User: What surface of the target, a bacterial YdhG-like domain-containing protein, does this nanobody cover?

Target: MDSEIKTYNQQQEAGYKSICDLLSREIDRNLPEAEGKIWHSHPVWFLDGNPTVGYSKQKPGIRLMFWSGADFAEPGLNVIGKKFKDASIFYTDAAEVNTADLHRWLEKARDIQWDYKNLVKRKGRLERLK

Starting binder: QVQLQESGGGLVQAGGSLRLSCAASGRTFSLLDMGWFRQAPGKEREFVAAILSVRGRTNYADSVKGRFTISRDNAKNTVYLQMNSLKPEDTAVYYCAALELYFGASASLYWGQGTQVTVSS

Computed backbone of the complex, before any changes:
Amino acid sequence: MDSEIKTYNQQQEAGYKSICDLLSREIDRNLPEAEGKIWHSHPVWFLDGNPTVGYSKQKPGIRLMFWSGADFAEPGLNVIGKKFKDASIFYTDAAEVNTADLHRWLEKARDIQWDYKNLVKRKGRLERLK
Amino acid sequence: QVQLQESGGGLVQAGGSLRLSCAASGRTFSLLDMGWFRQAPGKEREFVAAILSVRGRTNYADSVKGRFTISRDNAKNTVYLQMNSLKPEDTAVYYCAALELYFGASASLYWGQGTQVTVSS
């Protein structure tokens, strides 16, 4: 696990730290090829430079977001992006994290991707990568 | 809000070199994906090169690969386009572009005003 992501998790209050530690461990396990780093002050994982999955502390709790999650056909990702293809879920307790769902979402994230990394090349148009 | 200012254009003989600069002002340059585009008379604005904020990854149009190099200097908030082995077909107005992609999957795209490059045969 990236050292800056560890630091981010350790700065969270105890309940939220447990959620962040669980999420980062499962993302690292299921997407070992991804590069994880702090991006816009939050943990984000990139597949070949493309932002893929991340989490952040927000008012309602820890938000887990998939940049292409709107196309996963996963009702559990119940906060749908307005402009792009992102989808999210909020957690307030680590017990709420269904690890079977998380594993399935991470597998879908590998194979279903919108091409955020090439937005500048395409003048802001989001296109399917795979 | 990001503002972009290109410089370094001019007249050059075929086979020559030019270096374009694009100074960015405003916020967090290190989070911007930067690019160069060009537009020749009567043609659409076309992609030339990009350099991403993430690890400085680069991408080039096929027509410029091996001849052009994009780079960035985050300390100076500046992106560069080194253009070598110039051809008359490279004659165009060159535009700097910046894209800020936010957490939460929203984005802002910014353009410079352009700088003329003319390659004589």
């Amino acid at each position: 696990m990236d050292s800056e992501i560890k630091t981010y998790n350790q700065q969270q209050e105890a309940g939220y730290k447990s959620i962040c530690d669980l999420l980062s461990r499962e993302i690292d396990r299921n997407l070992p090829e991804a590069e994880g780093k702090i991006w816009h002050s939050h943990p984000v994982w990139f597949l070949d430079g493309n932002p893929t999955v991340g989490y952040s502390k927000q008012k309602p709790g820890i938000r887990l977001m998939f940049w292409s999650g709107a196309d996963f056909a996963e009702p559990g990702l119940n906060v749908i992006g307005k402009k792009f293809k992102d989808a999210s879920i909020f957690y307030t307790d680590a017990a709420e994290v269904n690890t079977a769902d998380l594993h399935r979402w991470l597998e879908k994230a590998r194979d279903i991707q919108w091409d955020y990394k090439n937005l500048v090349k395409r003048k802001g148009r989001l296109e399917r990568l795979k | 809000q990001v503002q972009l200012q290109e410089s370094g254009g001019g007249l050059v003989q075929a086979g020559g070199s030019l270096r374009l600069s694009c100074a960015a002002s405003g916020r967090t340059f290190s989070l911007l994906d930067m690019g160069w585009f060009r537009q020749a008379p009567g043609k659409e604005r076309e992609f030339v090169a990009a350099i991403l904020s993430v690890r400085g990854r680069t991408n080039y149009a096929d027509s410029v690969k091996g001849r052009f190099t994009i780079s960035r200097d985050n300390a100076k908030n500046t992106v560069y386009l080194q253009m070598n082995s110039l051809k008359p077909e490279d004659t165009a107005v060159y535009y700097c572009a910046a894209l800020e992609l936010y957490f939460g999957a929203s984005a802002s795209l910014y353009w410079g005003q352009g700088t003329q490059v003319t390659v004589s045969s």

Model: It covers several strands and their adjoining loops, including the target's Trp39, His40 and Trp67, and reaches a short helix around Val120. Numbering is sequential along each chain, not by an antibody scheme. All structures and binding effects here are computed predictions, not measurements.

User: Does the mutant with L99F and F103L undermine what the starting design already does well?

Model: Yes, it is predicted to bind far more weakly. In the binder's CDR3, Phe99 keeps leucine's contacts with target Leu119 and Val120 and adds Gly124. Leu103 keeps target His42 and Trp67 and gains Met65, but loses Val44, Gly54, Tyr55 and Ser56. Crowding at 99 or lost coverage at 103 could be responsible, and neither edit is kept.

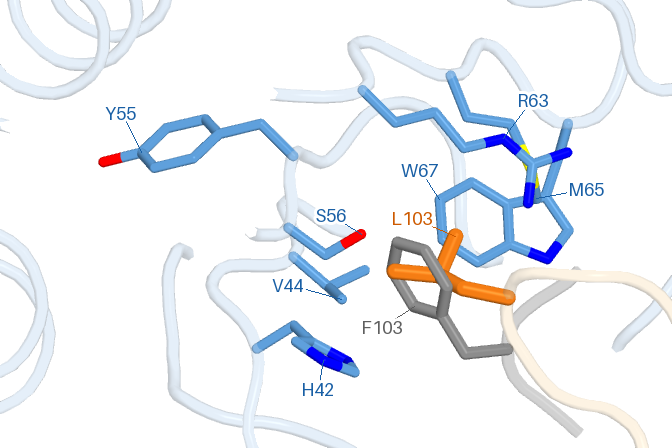
F103L is shown with the old side chain gray, the new one orange and target residues, including His42, Tyr55 and Trp67, blue. These views use one predicted model apiece and draw its polar contacts as dashes; a bond that most other predictions lack is treated as absent in the text.

User: What is the expected affinity change for the L52N mutant?

Model: None to speak of. Leu52 in CDR2 rests against target Lys117, which the polar asparagine only grazes. That contact seems dispensable in this setting, but the starting design stays.

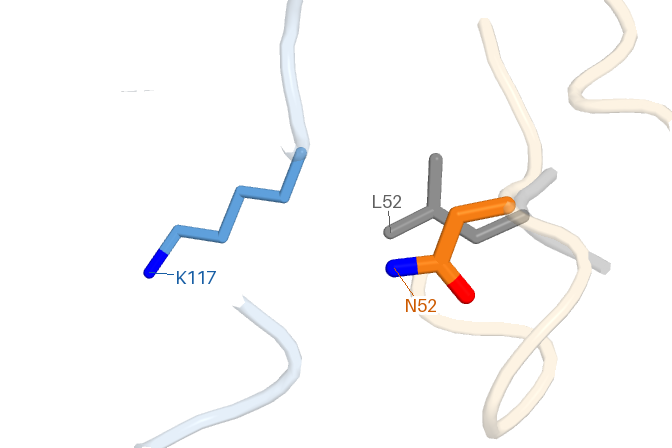
L52N is shown beside target Lys117.

User: Is A50V expected to increase affinity for the target?

Model: No, a decrease is expected. Ala50 in CDR2 hardly reaches target Val120. Valine meets it, as does the binder's Phe37, while the binder's Asp33 loses contact with it. The branched side chain may disturb the fit around the helix, so alanine stays.

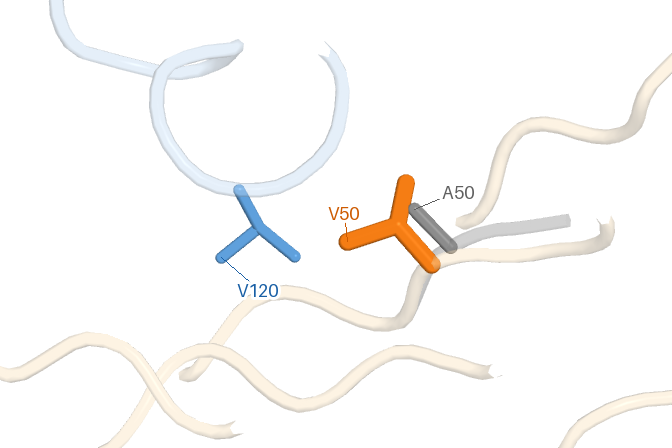
A50V is shown beside target Val120.

User: Does L101I undermine what the best design so far does well?

Model: Yes, modelled binding weakens. Leu101 in CDR3 lies against target Trp39, Tyr116 and Leu119, and its backbone hydrogen-bonds to His40. Isoleucine loses Tyr116 and that bond. It is similarly hydrophobic but branches nearer the backbone, so shape probably matters here. Leucine stays.

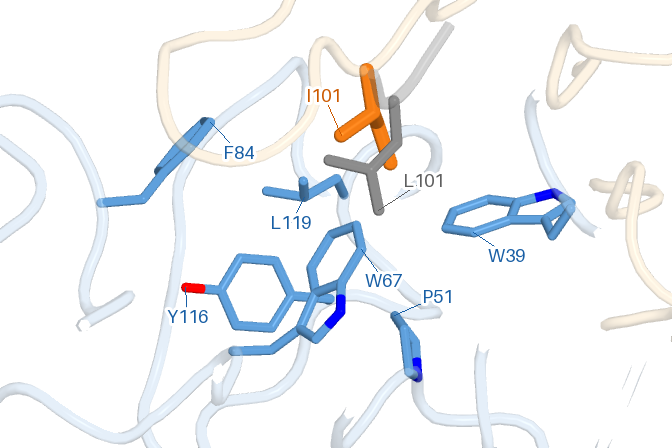
L101I is shown among target residues including Trp39, Tyr116 and Leu119.

User: What affinity change is expected for the mutant with L31D and R57I?

Model: An increase is predicted. Leu31 in CDR1 simply leans on target His40, whereas aspartate also contacts Trp39 and hydrogen-bonds to the His40 backbone. In CDR2, Ile57 gives up arginine's salt bridge and hydrogen bond to target Asp48, while the binder's Ser53 gains a hydrogen bond to target Trp39. The new polar contacts may outweigh those lost, though this mutant cannot separate the edits. Both carry forward.

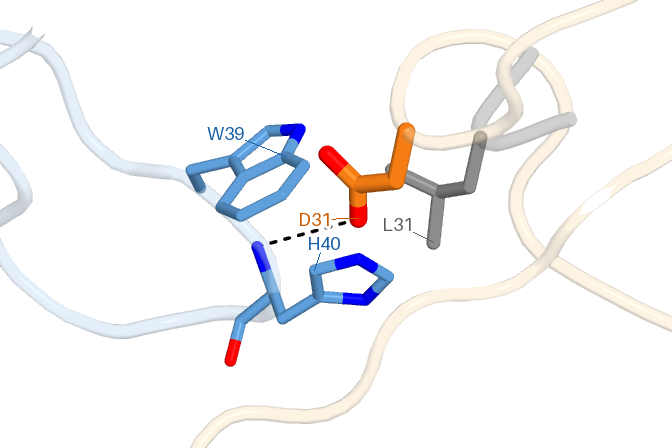
L31D is shown with target Trp39 and His40.

User: Is L52N expected to increase affinity on this new background?

Model: No, a decrease is expected. Asn52 loses leucine's contact with target Lys117 and only brushes Gly49. The binder's Asp31 also stops packing against target Trp39, and its Val54 leaves target Gly49. Leu52 may now support these neighbouring contacts, which would explain why a formerly neutral edit is costly. It stays.

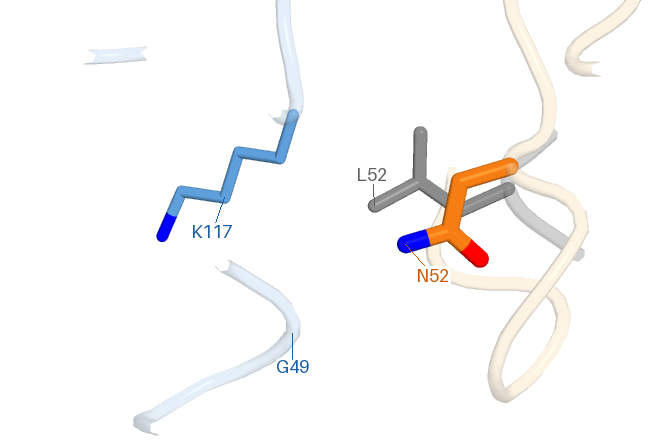
L52N is shown with target Gly49 and Lys117.

User: Does combining L99W and F103Y undermine the best design so far?

Model: Yes, predicted binding is far worse. Before the edits, the binder's Leu99 sits against target Leu119 and Val120, and its Phe103 covers a patch including His42, Met65 and Trp67. The mutant cannot be placed reliably, so its contacts are unknown. The larger ring at 99 or the added hydroxyl at 103 may not fit. Both are dropped.

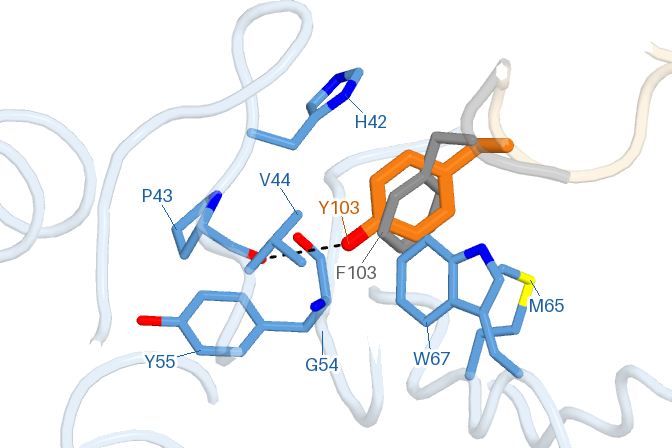
F103Y is shown with target residues including His42, Met65 and Trp67.

User: What is the expected affinity change for D33E?

Model: A decrease is predicted. Asp33 in CDR1 now only skims target Val120, and the longer glutamate presses against it. Bringing a carboxylate up to a hydrophobic side chain may cost more in lost hydration than the contact returns. Aspartate stays.

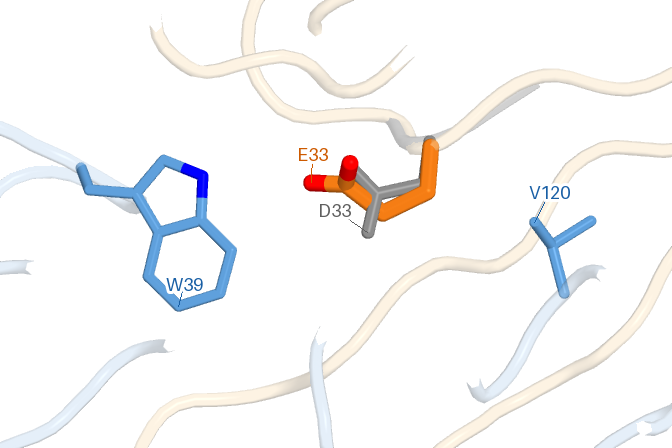
D33E is shown with target Trp39 and Val120.

User: Is Y102F expected to increase affinity?

Model: No, essentially no change is expected. Tyr102 in CDR3 scarcely meets target Trp67, and phenylalanine has no lasting target contact. The binder's Leu101 loses contact with target Leu119 at no evident cost. The hydroxyl seems to contribute little, and the edit is not kept.

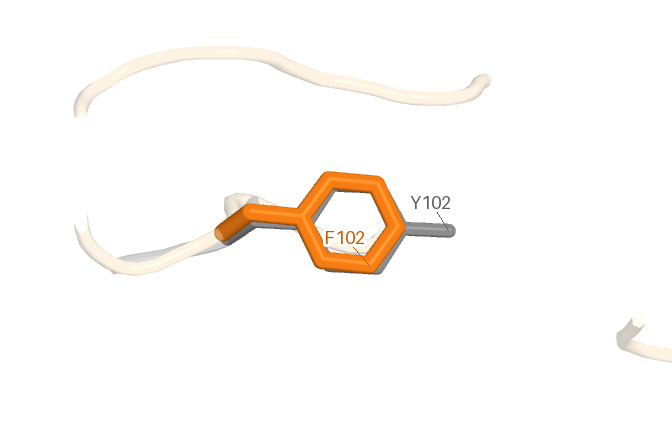
Y102F is shown with no target residue close enough to be drawn.

User: Does Y102P undermine what the best design so far does well?

Model: No, it builds on it, with stronger predicted binding. Proline trades a glancing contact with target Trp67 for an equally faint one with His40. Next door, the binder's Phe103 gains target Arg63 and loses Val44. Since proline restricts the backbone, the benefit may come from shaping CDR3. Y102P carries forward.

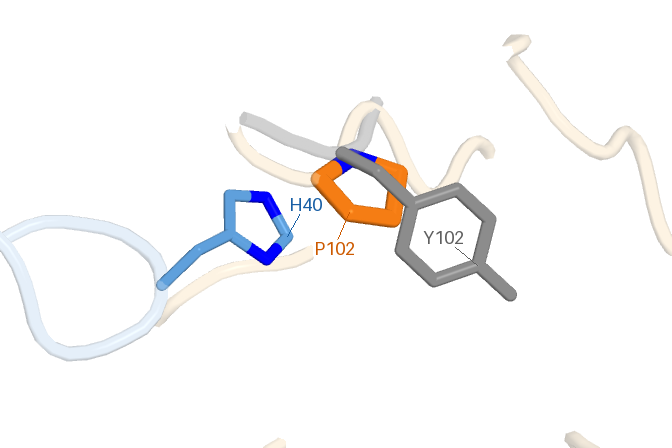
Y102P is shown beside target His40.

User: What affinity change is expected for D31L?

Model: A large decrease is predicted. Restoring leucine keeps packing against target His40, but removes the hydrogen bonds to Trp39 and the His40 backbone, along with packing against Trp39. This isolates position 31 and suggests that aspartate, whose side chain can accept hydrogen bonds, drove the earlier paired gain. Asp31 stays.

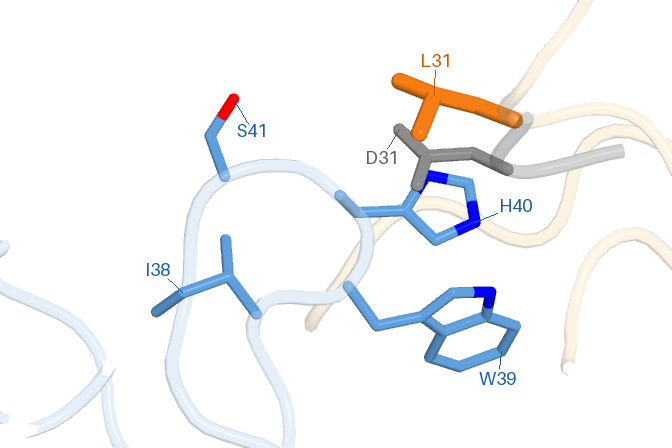
D31L is shown with target Ile38, Trp39, His40 and Ser41.

User: Is S106P expected to increase affinity?

Model: Yes, an increase is expected. Ser106 in CDR3 makes only marginal contact with target Lys83 and Phe84, whereas proline settles against Lys83. The binder's Asp31 also gains a backbone hydrogen bond to target His40. The proline ring may both offer nonpolar surface to lysine's carbon chain and steady the loop. S106P carries forward.

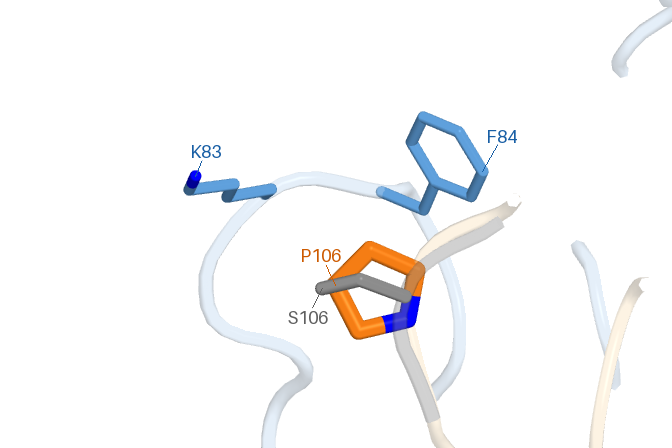
S106P is shown with target Lys83 and Phe84.

User: Does L99W alone undermine the best design so far?

Model: Yes, predicted binding falls sharply. Leucine fits against target Leu119 and Val120, but with tryptophan no dependable binding arrangement emerges. Every mutant with an aromatic residue at 99 fares far worse, which suggests limited room beside the helix. Leu99 stays.

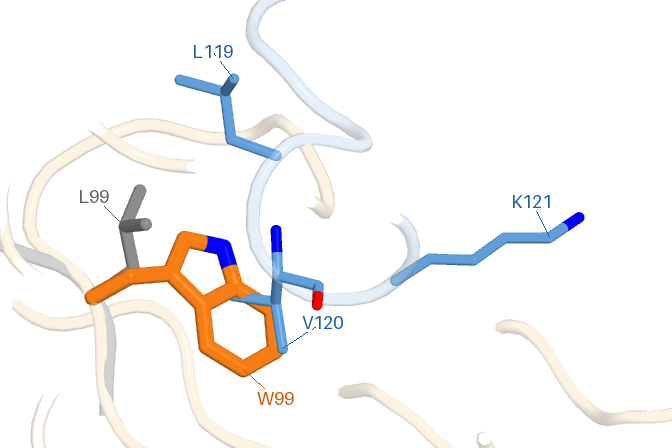
L99W is laid onto the earlier design's pose, beside target Leu119, Val120 and Lys121.

User: What is the expected affinity change for the mutant with D31E and G104V?

Model: A decrease is predicted. Glu31 still hydrogen-bonds to target His40 but loses aspartate's contacts with Trp39. In CDR3, Gly104 grazes target Arg63 and Met65, and valine likewise only brushes His42, Gln58 and Arg63. Glutamate may be too long, or valine may restrict a bend that glycine allows. Their effects cannot be separated, and neither is kept.

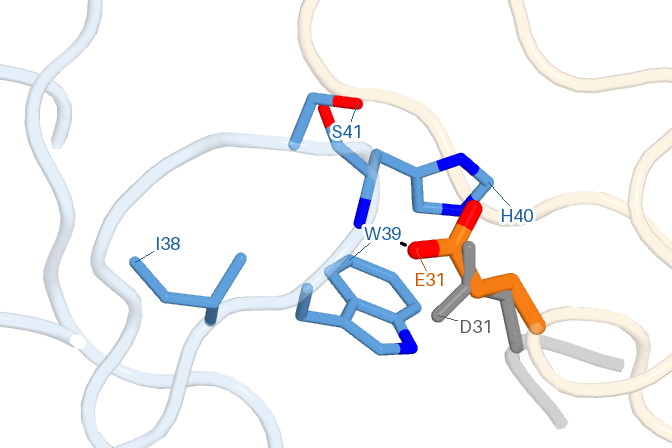
D31E is shown with target Ile38, Trp39, His40 and Ser41.

User: Is L101G together with L109F expected to increase affinity?

Model: No, a large decrease is expected. Leu101 now nestles among target Trp39, Phe84, Tyr116 and Leu119, and glycine loses them all. Further along CDR3, Phe109 keeps leucine's contact with target Lys123 and adds Val120. Emptying the hydrophobic site at 101 is a likely cause, although Phe109 may contribute. Both edits are dropped.

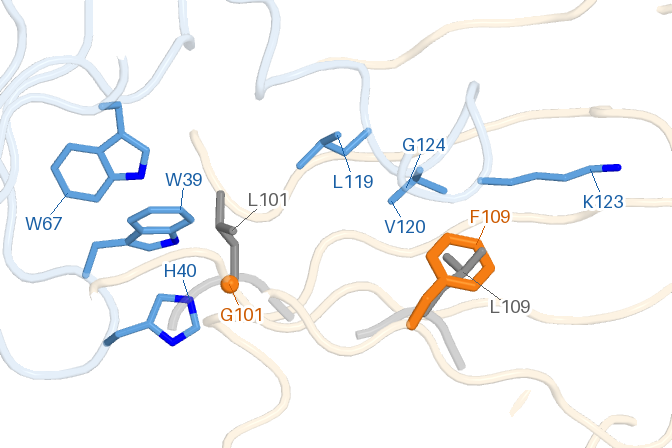
L101G and L109F are shown with target residues including Trp39, Leu119, Val120 and Lys123.

User: Does F103L alone undermine what the best design so far does well?

Model: Yes, computed binding weakens. Leucine retains target Gly54, Tyr55, Arg63, Met65 and Trp67 but loses His42 and Ser56. The binder's Leu101 also parts from target Phe84, and its Pro106 from target Lys83. The flat phenyl ring probably fills this broad patch better, so Phe103 stays.

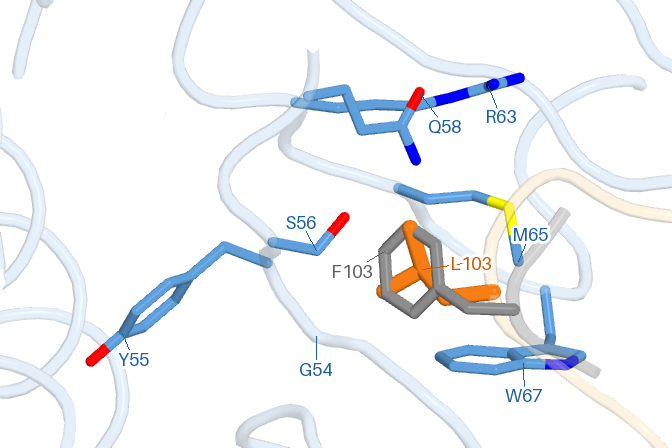
F103L is shown with target residues including Tyr55, Ser56, Met65 and Trp67.

User: Which design is best overall?

Model: The one carrying L31D, R57I, Y102P and S106P. It is predicted to bind far better than the start, with a confidently modelled interface.

Final binder: QVQLQESGGGLVQAGGSLRLSCAASGRTFSDLDMGWFRQAPGKEREFVAAILSVRGITNYADSVKGRFTISRDNAKNTVYLQMNSLKPEDTAVYYCAALELPFGAPASLYWGQGTQVTVSS

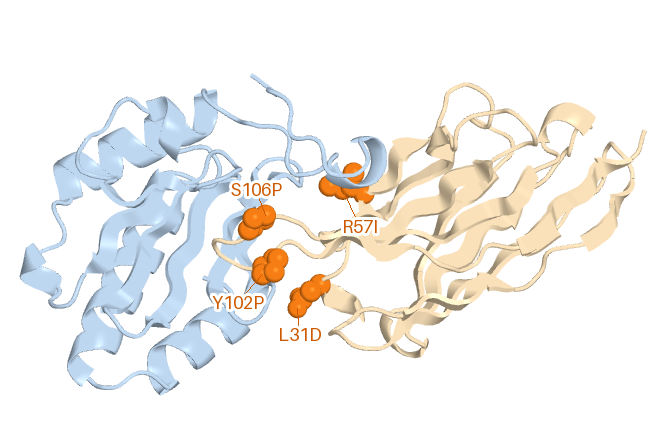
The whole final complex is shown with the target pale blue, the binder pale orange and the side chains that differ from the start as orange spheres.

User: What does this target want from a binder?

Model: The predictions favor a closely fitted hydrophobic CDR3: Leu99 against target Leu119 and Val120, Leu101 among target Trp39, Phe84 and Tyr116, and aromatic Phe103 across the target patch around His42, Tyr55 and Trp67. They favor prolines at binder positions 102 and 106, probably for loop shape, and a short hydrogen-bond acceptor, Asp31, beside target Trp39 and His40.

Around that core, the binder's Leu52 meets target Lys117, its Arg55 forms a salt bridge with target Glu35, and its framework Phe37 and Phe47 lie against the helix, though those last three are untested. The predictions disfavor aromatic bulk at binder position 99, isoleucine and probably glycine at 101, leucine at 31 or 103, and enlarging residues 33 or 50 just to reach target Val120.